Q: The target is a bacterial DUF6894 domain-containing protein: MPIFFIHSRRGGEIVRDVEGQELPGLEAAQAAATATVRELLADEIKHAKGPTLEAMIIADENGKELMTVRAKDILPEPLK

The starting antibody Fv, numbered sequentially along each chain, is: VH: DVQLKQSGPGLVQPSQSLSITCTVSGFSLTTYDVHWVRQSPGKGLEWLGVIRGSGRTKYNAAFISRLTISKDNSKSQVFFKMNSLQANDTGIYYCGRRGAIYGFDYWGQGTSVTVSS VL: DIQMTQTTSSLSASLGDRVTISCRASQDIDKYVNWYQQKPDGTVKLLIYYNSILHSGVPSRFSGSGSGTDYSLTISNLEQEDIATYFCQQFYSLPPTFGGGTKLEIK

Folding the sequences together gives this model.
């Protein structure tokens, strides 16, 4: 089962996922990242504190970036 | 809502085995990793091991000879078994979910374990 | 392994006080630090991740700061429910490691 590293970006800064997740494929990694973005953005809307989540970046074990899940693409149009 | 609920015996005889079941809800064991951490008077909090979404395990080197972590995805249960317990294994044992925010974002309530002669 | 040190094992403070709990890493961990609260009944909650970001549902009176090897958790306007033991934890490298904890009591 492949390993994916789901990094996050806030205030221009990248927080590395050091451990990674073993998921059956890129579609599963995208689903996990999307769910996490939704959860974190919902909390940020309620509290409005600190640098907001900009994106989650899915990479393989060699550090190759496979996909970016941008927060702006997850938000409904009125909240962008 | 994410929840981890622990069960298992609290009193264990020396040289016996400890078994704890961590039953989870609000997330899938095929997606999220579940870690085990213990707290002891002499060593504080210690990471013991993890079972991955894939079912692969990784153990702290100090425990690898006597620790087995397994799971049943369909029942949402993670199983912790540690053999050959001694007095210094007395402590509180926790299961915890590793979230995408790079920490243990939800913890079980803990299982207090006493190893007595 | 990276060692995390909380030199203060216990603190006493009054309701409404501002309390700071320190944590030191054995090497630069680049803000890769989390903070946990363990209540007297043993329940544990994540308070802060990545040095300064509050976890969902955590009151804004909690804050985290630091860089390099030196990190701290601050509780402003201390409340009765804040009686707990507080742990730092690094996630810069595997295995994850924890500080020894700081027990907070309210007098």
């Amino acid at each position: 089962m492949p390993i994916f590293f789901i990094h996050s970006r806030r205030g221009g800064e990248i927080v590395r996922d050091v451990e990674g997740q073993e998921l059956p494929g890129l579609e599963a990694a995208q689903a996990a990242a999307t769910a996490t973005v939704r959860e974190l953005l919902a909390d940020e809307i309620k509290h409005a504190k600190g640098p907001t989540l900009e994106a989650m970046i899915i990479a393989d074990e060699n550090g190759k970036e496979l996909m970016t899940v941008r927060a702006k693409d997850i938000l409904p149009e009125p909240l962008k | 809502d994410v929840q981890l609920k622990q069960s298992g015996p609290g009193l264990v005889q020396p040289s016996q085995s400890l078994s704890i079941t961590c039953t989870v809800s609000g997330f899938s064991l095929t997606t999220y990793d579940v870690h085990w951490v213990r707290q002891s008077p002499g060593k504080g909090l210690e990471w013991l091991g993890v079972i991955r979404g894939s079912g692969r395990t990784k153990y702290n080197a100090a425990f690898i000879s006597r620790l087995t972590i397994s799971k049943d995805n369909s029942k949402s249960q993670v199983f912790f078994k540690m053999n050959s317990l001694q007095a210094n294994d007395t402590g509180i044992y926790y299961c915890g979910r590793r979230g995408a925010i790079y920490g243990f974002d939800y913890w079980g309530q803990g299982t207090s374990v006493t190893v007595s002669s | 392994d990276i060692q995390m040190t909380q030199t203060t094992s216990s603190l006493s403070a009054s309701l409404g006080d501002r309390v700071t709990i320190s944590c030191r890493a054995s090497q630069d961990i680049d803000k890769y630090v989390n903070w946990y609260q363990q209540k007297p009944d043993g329940t544990v909650k994540l308070l802060i991740y990545y040095n300064s970001i509050l976890h969902s549902g955590v009151p804004s009176r909690f804050s985290g700061s630091g860089s390099g090897t030196d990190y701290s958790l601050t509780i402003s306007n201390l409340e009765q429910e804040d009686i707990a033991t507080y742990f730092c934890q690094q996630f810069y490298s595997l295995p994850p490691t924890f500080g020894g904890g700081t027990k907070l009591e309210i007098k």

A: Every structure and binding outcome here is predicted from a modelled interface, not measured.

Q: What does heavy p.Ala100Gln do in CDR-H3, where alanine rests against target Thr36?

A: Predicted affinity rises. Glutamine keeps that contact and hydrogen-bonds to target Gln21, probably because it has the reach and polar tip alanine lacks. This becomes the parent sequence.

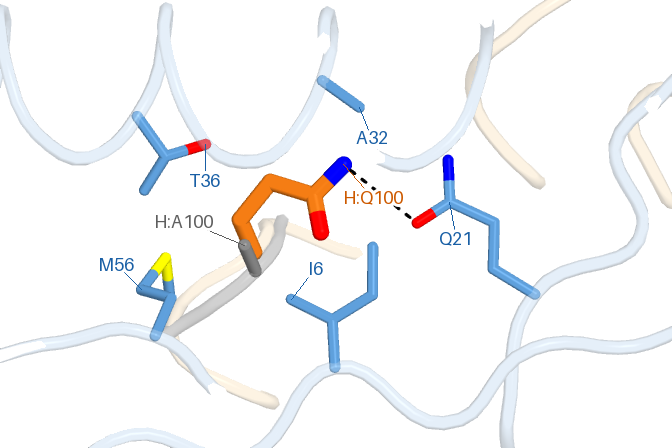
Heavy p.Ala100Gln near target Gln21 and Thr36, with the old side chain gray, the new orange and the target blue. Throughout, dashed lines are the polar contacts of just the one model drawn; the description keeps to bonds found in a majority of the models.

Q: The next candidate combines heavy p.Arg52Thr and p.Tyr102Val. Arg52 hydrogen-bonds to the target backbone at Glu19 and Gly20; Tyr102 does so at Ile6 and Ser8 and lies against Val15 and Asp17.

A: The modelled interaction gets much weaker. Threonine bonds to target Glu22 instead, while valine only grazes Val15. Both seem too short for the old contacts, though their effects cannot be separated.

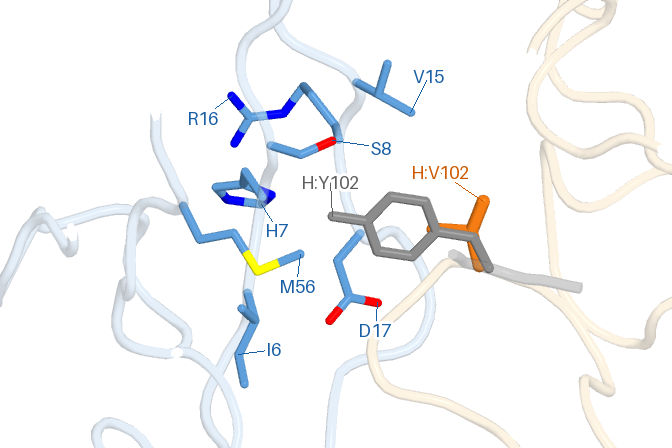
Heavy p.Tyr102Val with target Ile6, Ser8, Val15 and Asp17.

Q: And heavy p.Tyr102Lys, replacing that same ring alone?

A: It is predicted to bind more weakly. Lysine turns toward the target helix, touching Leu40 and forming a salt bridge with Asp43, which apparently does not repay the lost strand contacts.

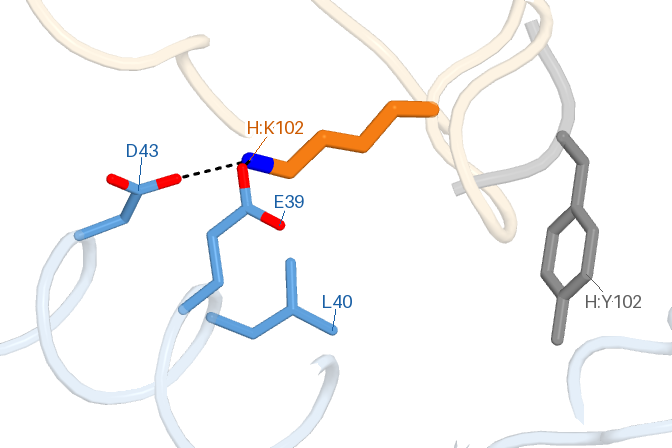
Heavy p.Tyr102Lys near target Leu40 and Asp43, with the old binder laid onto the new pose.

Q: What about heavy p.Arg52Tyr in CDR-H2? Besides its backbone bonds, the arginine leans on target Glu22.

A: Predicted affinity falls sharply. Tyrosine still touches Glu22 but loses the backbone bonds. Removing positive charge from this acidic loop may also hurt.

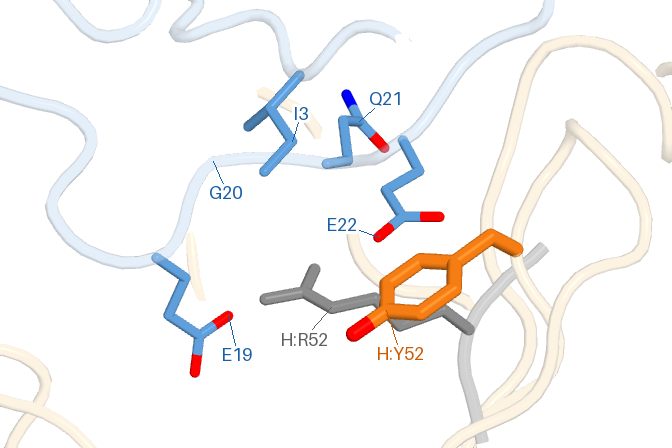
Heavy p.Arg52Tyr with target Glu19, Gly20 and Glu22.

Q: Nearby, heavy Ser54 touches target Met1 and hydrogen-bonds to Glu22. How does p.Ser54Asp fare?

A: It is predicted to bind far more weakly, with no reliable placement on the target. Repulsion from Glu22 is plausible, but the new contacts are unknown.

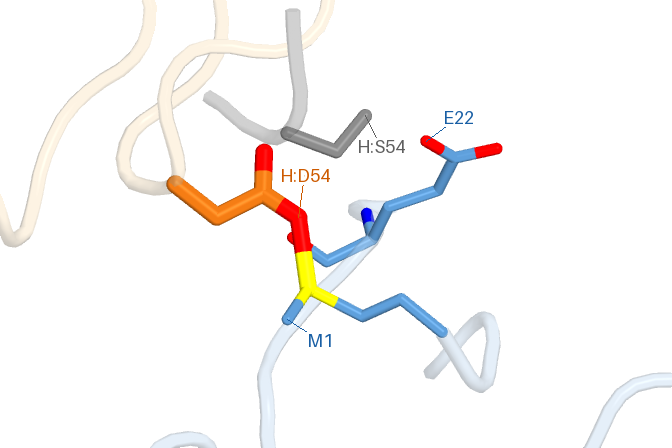
Heavy p.Ser54Asp with target Met1 and Glu22.

Q: Heavy p.Tyr102Trp enlarges the ring that bonds to target Ile6 and Ser8. What follows?

A: A large drop in predicted affinity. Tryptophan bonds to target Asp17 and the Arg16 backbone instead, and light Phe91 loses target Val15. The bigger ring may not fit the tyrosine's site.

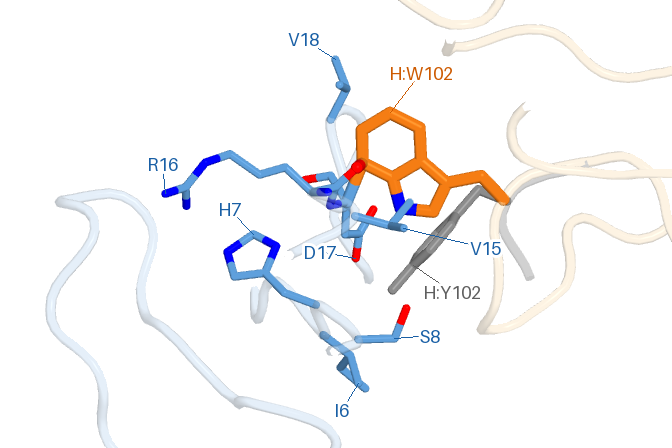
Heavy p.Tyr102Trp with target Ile6, Ser8, Arg16 and Asp17.

Q: Consider heavy p.Tyr102Phe, at that same site, with light p.Tyr92Phe, where the tyrosine only brushes target Arg16 and Val18.

A: The modelled interaction gets weaker. Phe102 lies along target Val15 to Asp17 without the backbone bonds, and Phe92 stays peripheral. The missing heavy-chain hydroxyl is the likelier cause, though it is not isolated.

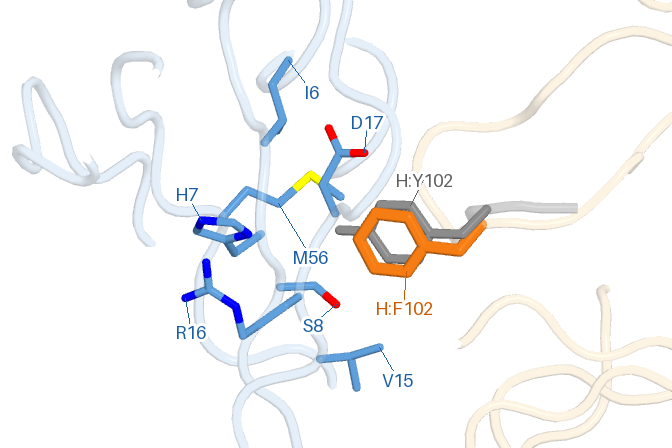
Heavy p.Tyr102Phe with target Ile6, Ser8, Val15 and Asp17.

Q: Neither heavy Gly99 nor light His55 steadily touches the target. What happens with heavy p.Gly99His and light p.His55Leu?

A: This candidate is predicted to bind more tightly and becomes the parent sequence. His99 meets target Glu39 with a hydrogen bond, while Leu55 makes no steady contact. Heavy Gln100 also takes over the bond to the target Ile6 backbone from Tyr102. The histidine may drive the gain, but the substitutions come together.

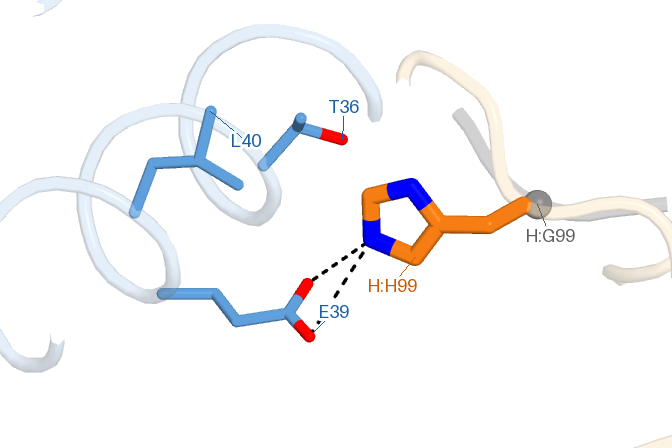
Heavy p.Gly99His with target Thr36, Glu39 and Leu40.

Q: Heavy Gln100 now bonds to target Ile6, Asp17 and Gln21. What does p.Gln100Ala do?

A: Predicted affinity falls steeply. Alanine hardly reaches Asp17 or Gln21, suggesting that the glutamine's polar network anchors this loop.

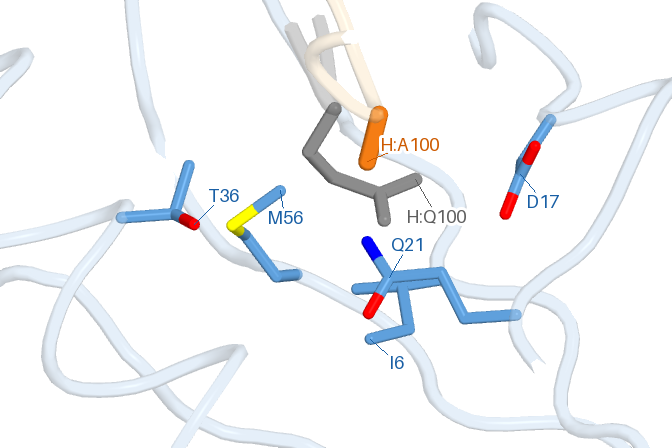
Heavy p.Gln100Ala with target Ile6, Asp17 and Gln21.

Q: Next come heavy p.Arg98Asn and light p.Leu94Ser. Arg98 forms salt bridges with target Asp17 and Glu19; Leu94 rests on Val18 and Glu19.

A: The modelled interaction gets far weaker, and no trustworthy pose emerges. Losing charge pairing, nonpolar packing or both could be responsible.

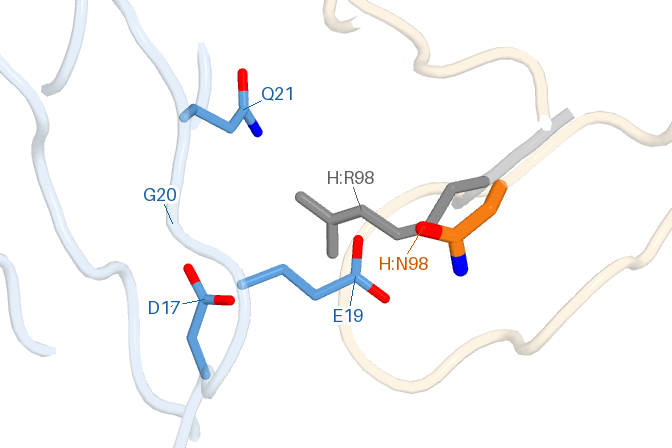
Heavy p.Arg98Asn near target Asp17 and Glu19, with the variant laid onto the earlier design's pose.

Q: How about heavy p.His99Tyr with light p.Ser56Thr? His99 bonds to target Glu39, and Ser56 to Asp43 and His47.

A: The pair is predicted to bind much more weakly. Both new residues bond to Asp43, but the pose shifts and heavy Gln100 loses its bonds to target Ile6 and Asp17. Added bulk against the helix may displace the antibody.

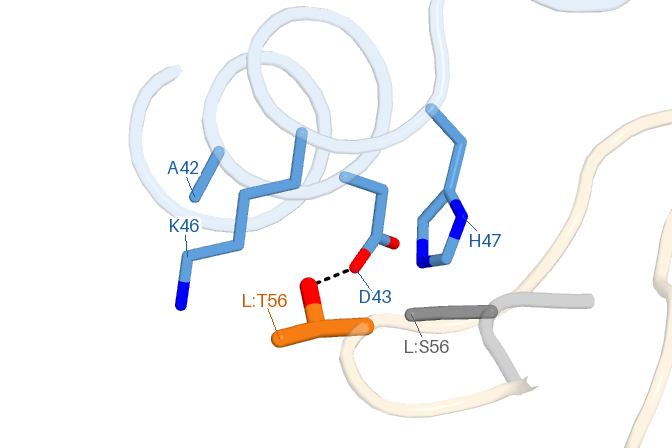
Light p.Ser56Thr with target Asp43, Lys46 and His47.

Q: In CDR-L1, light Tyr32 covers target Val15 and Arg16 and bonds to the Arg16 backbone. What comes of p.Tyr32Phe?

A: Predicted affinity drops a long way. The ring keeps its packing but loses the bond, so the hydroxyl appears important, even though the light Tyr92 backbone picks up a bond to Arg16.

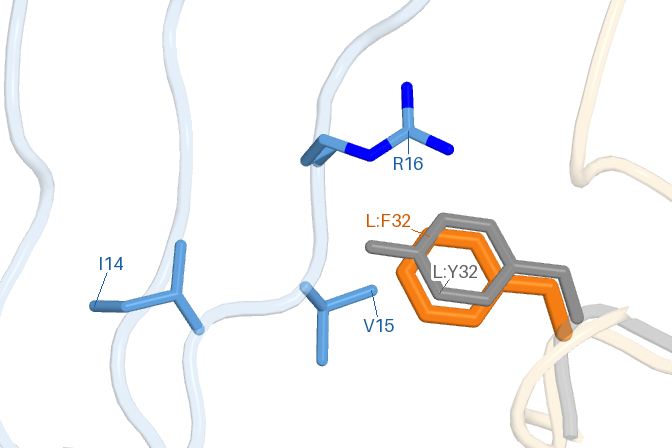
Light p.Tyr32Phe with target Val15 and Arg16.

Q: Suppose heavy p.Gln100Ala, at the contact with target Ile6, Asp17 and Gln21, joins light p.Leu94Arg, at Val18 and Glu19.

A: The modelled interaction gets much weaker. Arg94 forms a salt bridge with Glu19, but heavy Arg98 loses its own, and Ala100 scarcely touches Gln21. The alanine alone already costs a great deal, so the arginine's effect is unclear.

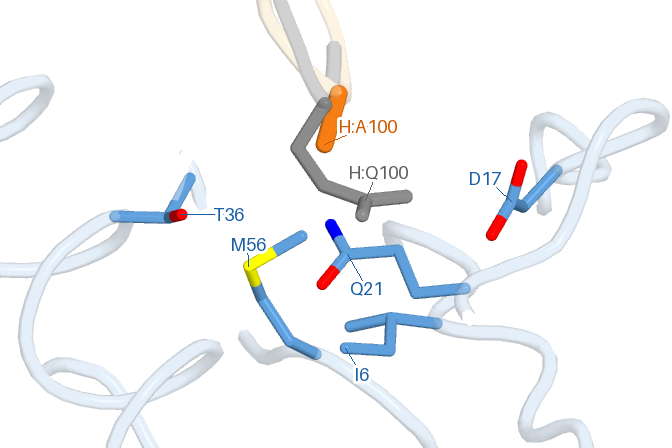
Heavy p.Gln100Ala with target Ile6, Asp17 and Gln21.

Q: In the present parent sequence, heavy Tyr102 simply rests on target Leu40. What about p.Tyr102Arg?

A: Predicted affinity rises, making this the parent sequence. Arginine forms a salt bridge with target Asp43 and bonds to the Glu39 backbone. Heavy Arg97 also pairs with Glu39, although Gln100 gives up its Ile6 and Asp17 bonds. Unlike in the earlier lysine candidate, the tyrosine has already left the strand, so replacing it probably costs less.

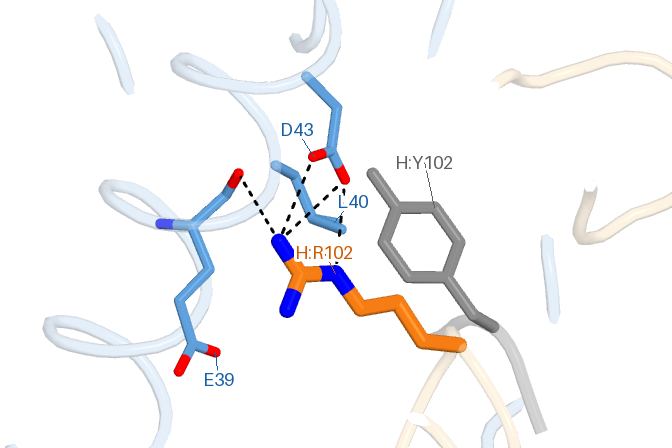
Heavy p.Tyr102Arg with target Glu39, Leu40 and Asp43.

Q: Now take heavy p.Arg102Lys, at that contact with target Glu39 and Asp43, plus light p.Tyr92Met, at the faint contact with Arg16 and Val18.

A: It is predicted to bind far more weakly. Lysine pairs with both acids, but the backbone bond and heavy Arg97's salt bridge disappear; methionine just skims Val18. Charge alone may not replace arginine's broad hydrogen-bonding group, though the methionine could contribute.

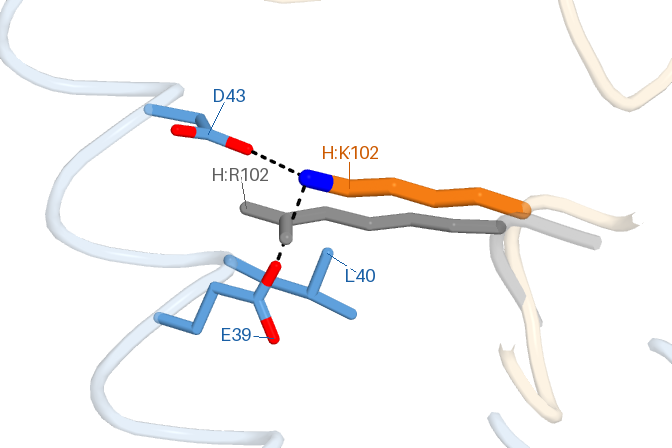
Heavy p.Arg102Lys with target Glu39 and Asp43.

Q: Heavy Asp33 sits near target Glu19, and light Leu55 brushes Asp43 and His47. What do heavy p.Asp33Asn and light p.Leu55Phe give?

A: The modelled interaction gets stronger, and both enter the parent sequence. Asn33 bonds to Glu19 and the target Gly20 backbone, while the Phe55 backbone bonds to His47. Heavy Arg52 loses its backbone bonds, and Arg98 its bridge to target Asp17. Relieved charge repulsion plausibly helps, but neither substitution is isolated.

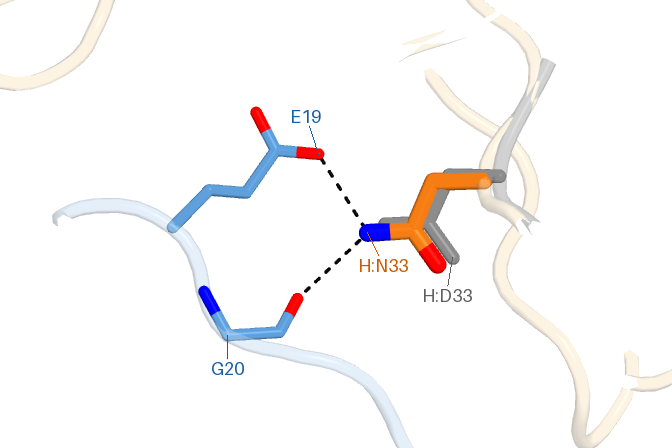
Heavy p.Asp33Asn with target Glu19 and Gly20.

Q: Light Ser56 bonds to target Lys46 and, through its backbone, to Asp43. And p.Ser56Glu?

A: Predicted affinity is essentially unchanged, and the parent sequence keeps serine. Glutamate retains the backbone bond but loses Lys46 and lies against Asp43, where packing may offset repulsion.

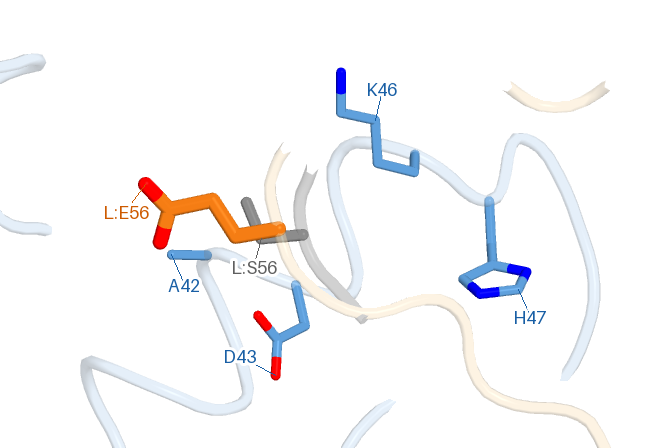
Light p.Ser56Glu with target Asp43 and Lys46.

Q: Which sequence comes out best?

A: It carries heavy p.Asp33Asn, p.Gly99His, p.Ala100Gln and p.Tyr102Arg, plus light p.His55Phe. With a confidently modelled interface, it is predicted to bind far more tightly than the start: VH: DVQLKQSGPGLVQPSQSLSITCTVSGFSLTTYNVHWVRQSPGKGLEWLGVIRGSGRTKYNAAFISRLTISKDNSKSQVFFKMNSLQANDTGIYYCGRRHQIRGFDYWGQGTSVTVSS VL: DIQMTQTTSSLSASLGDRVTISCRASQDIDKYVNWYQQKPDGTVKLLIYYNSILFSGVPSRFSGSGSGTDYSLTISNLEQEDIATYFCQQFYSLPPTFGGGTKLEIK

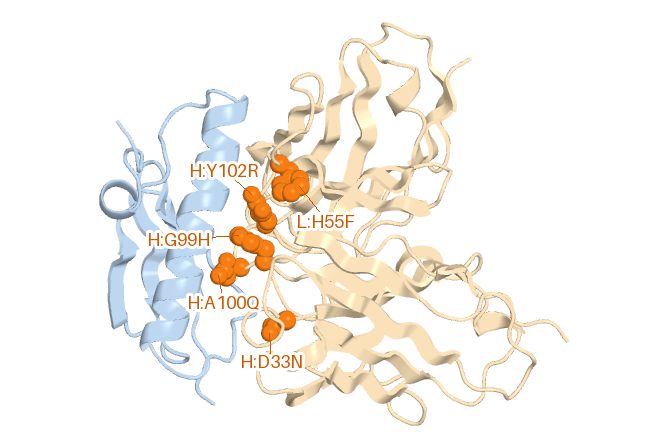
The final complex, with the target pale blue, the binder pale orange and side chains that differ from the start as orange spheres.

Q: What does this target want from a binder?

A: The predictions favor positive charges and hydrogen-bond donors against its acidic patches. Heavy Asn33, His35 and Arg98 meet target Glu19; heavy Arg52, Ser54 and Arg56 surround Glu22; and heavy Arg97, His99 and Arg102 engage the helix at Glu39 and Asp43. Heavy 100 favors glutamine's polar reach to target Gln21, beside Ile101 packing on target Val15, Leu40 and Met56. Light 32 favors tyrosine, with its hydroxyl bound to the target Arg16 backbone.

They disfavor acids facing target Glu22 and probably Glu19, shortening heavy 100, and tyrosine at heavy 52. Heavy 102 depends on its surroundings: tyrosine is favored while it bonds to the strand, and arginine once it faces the helix.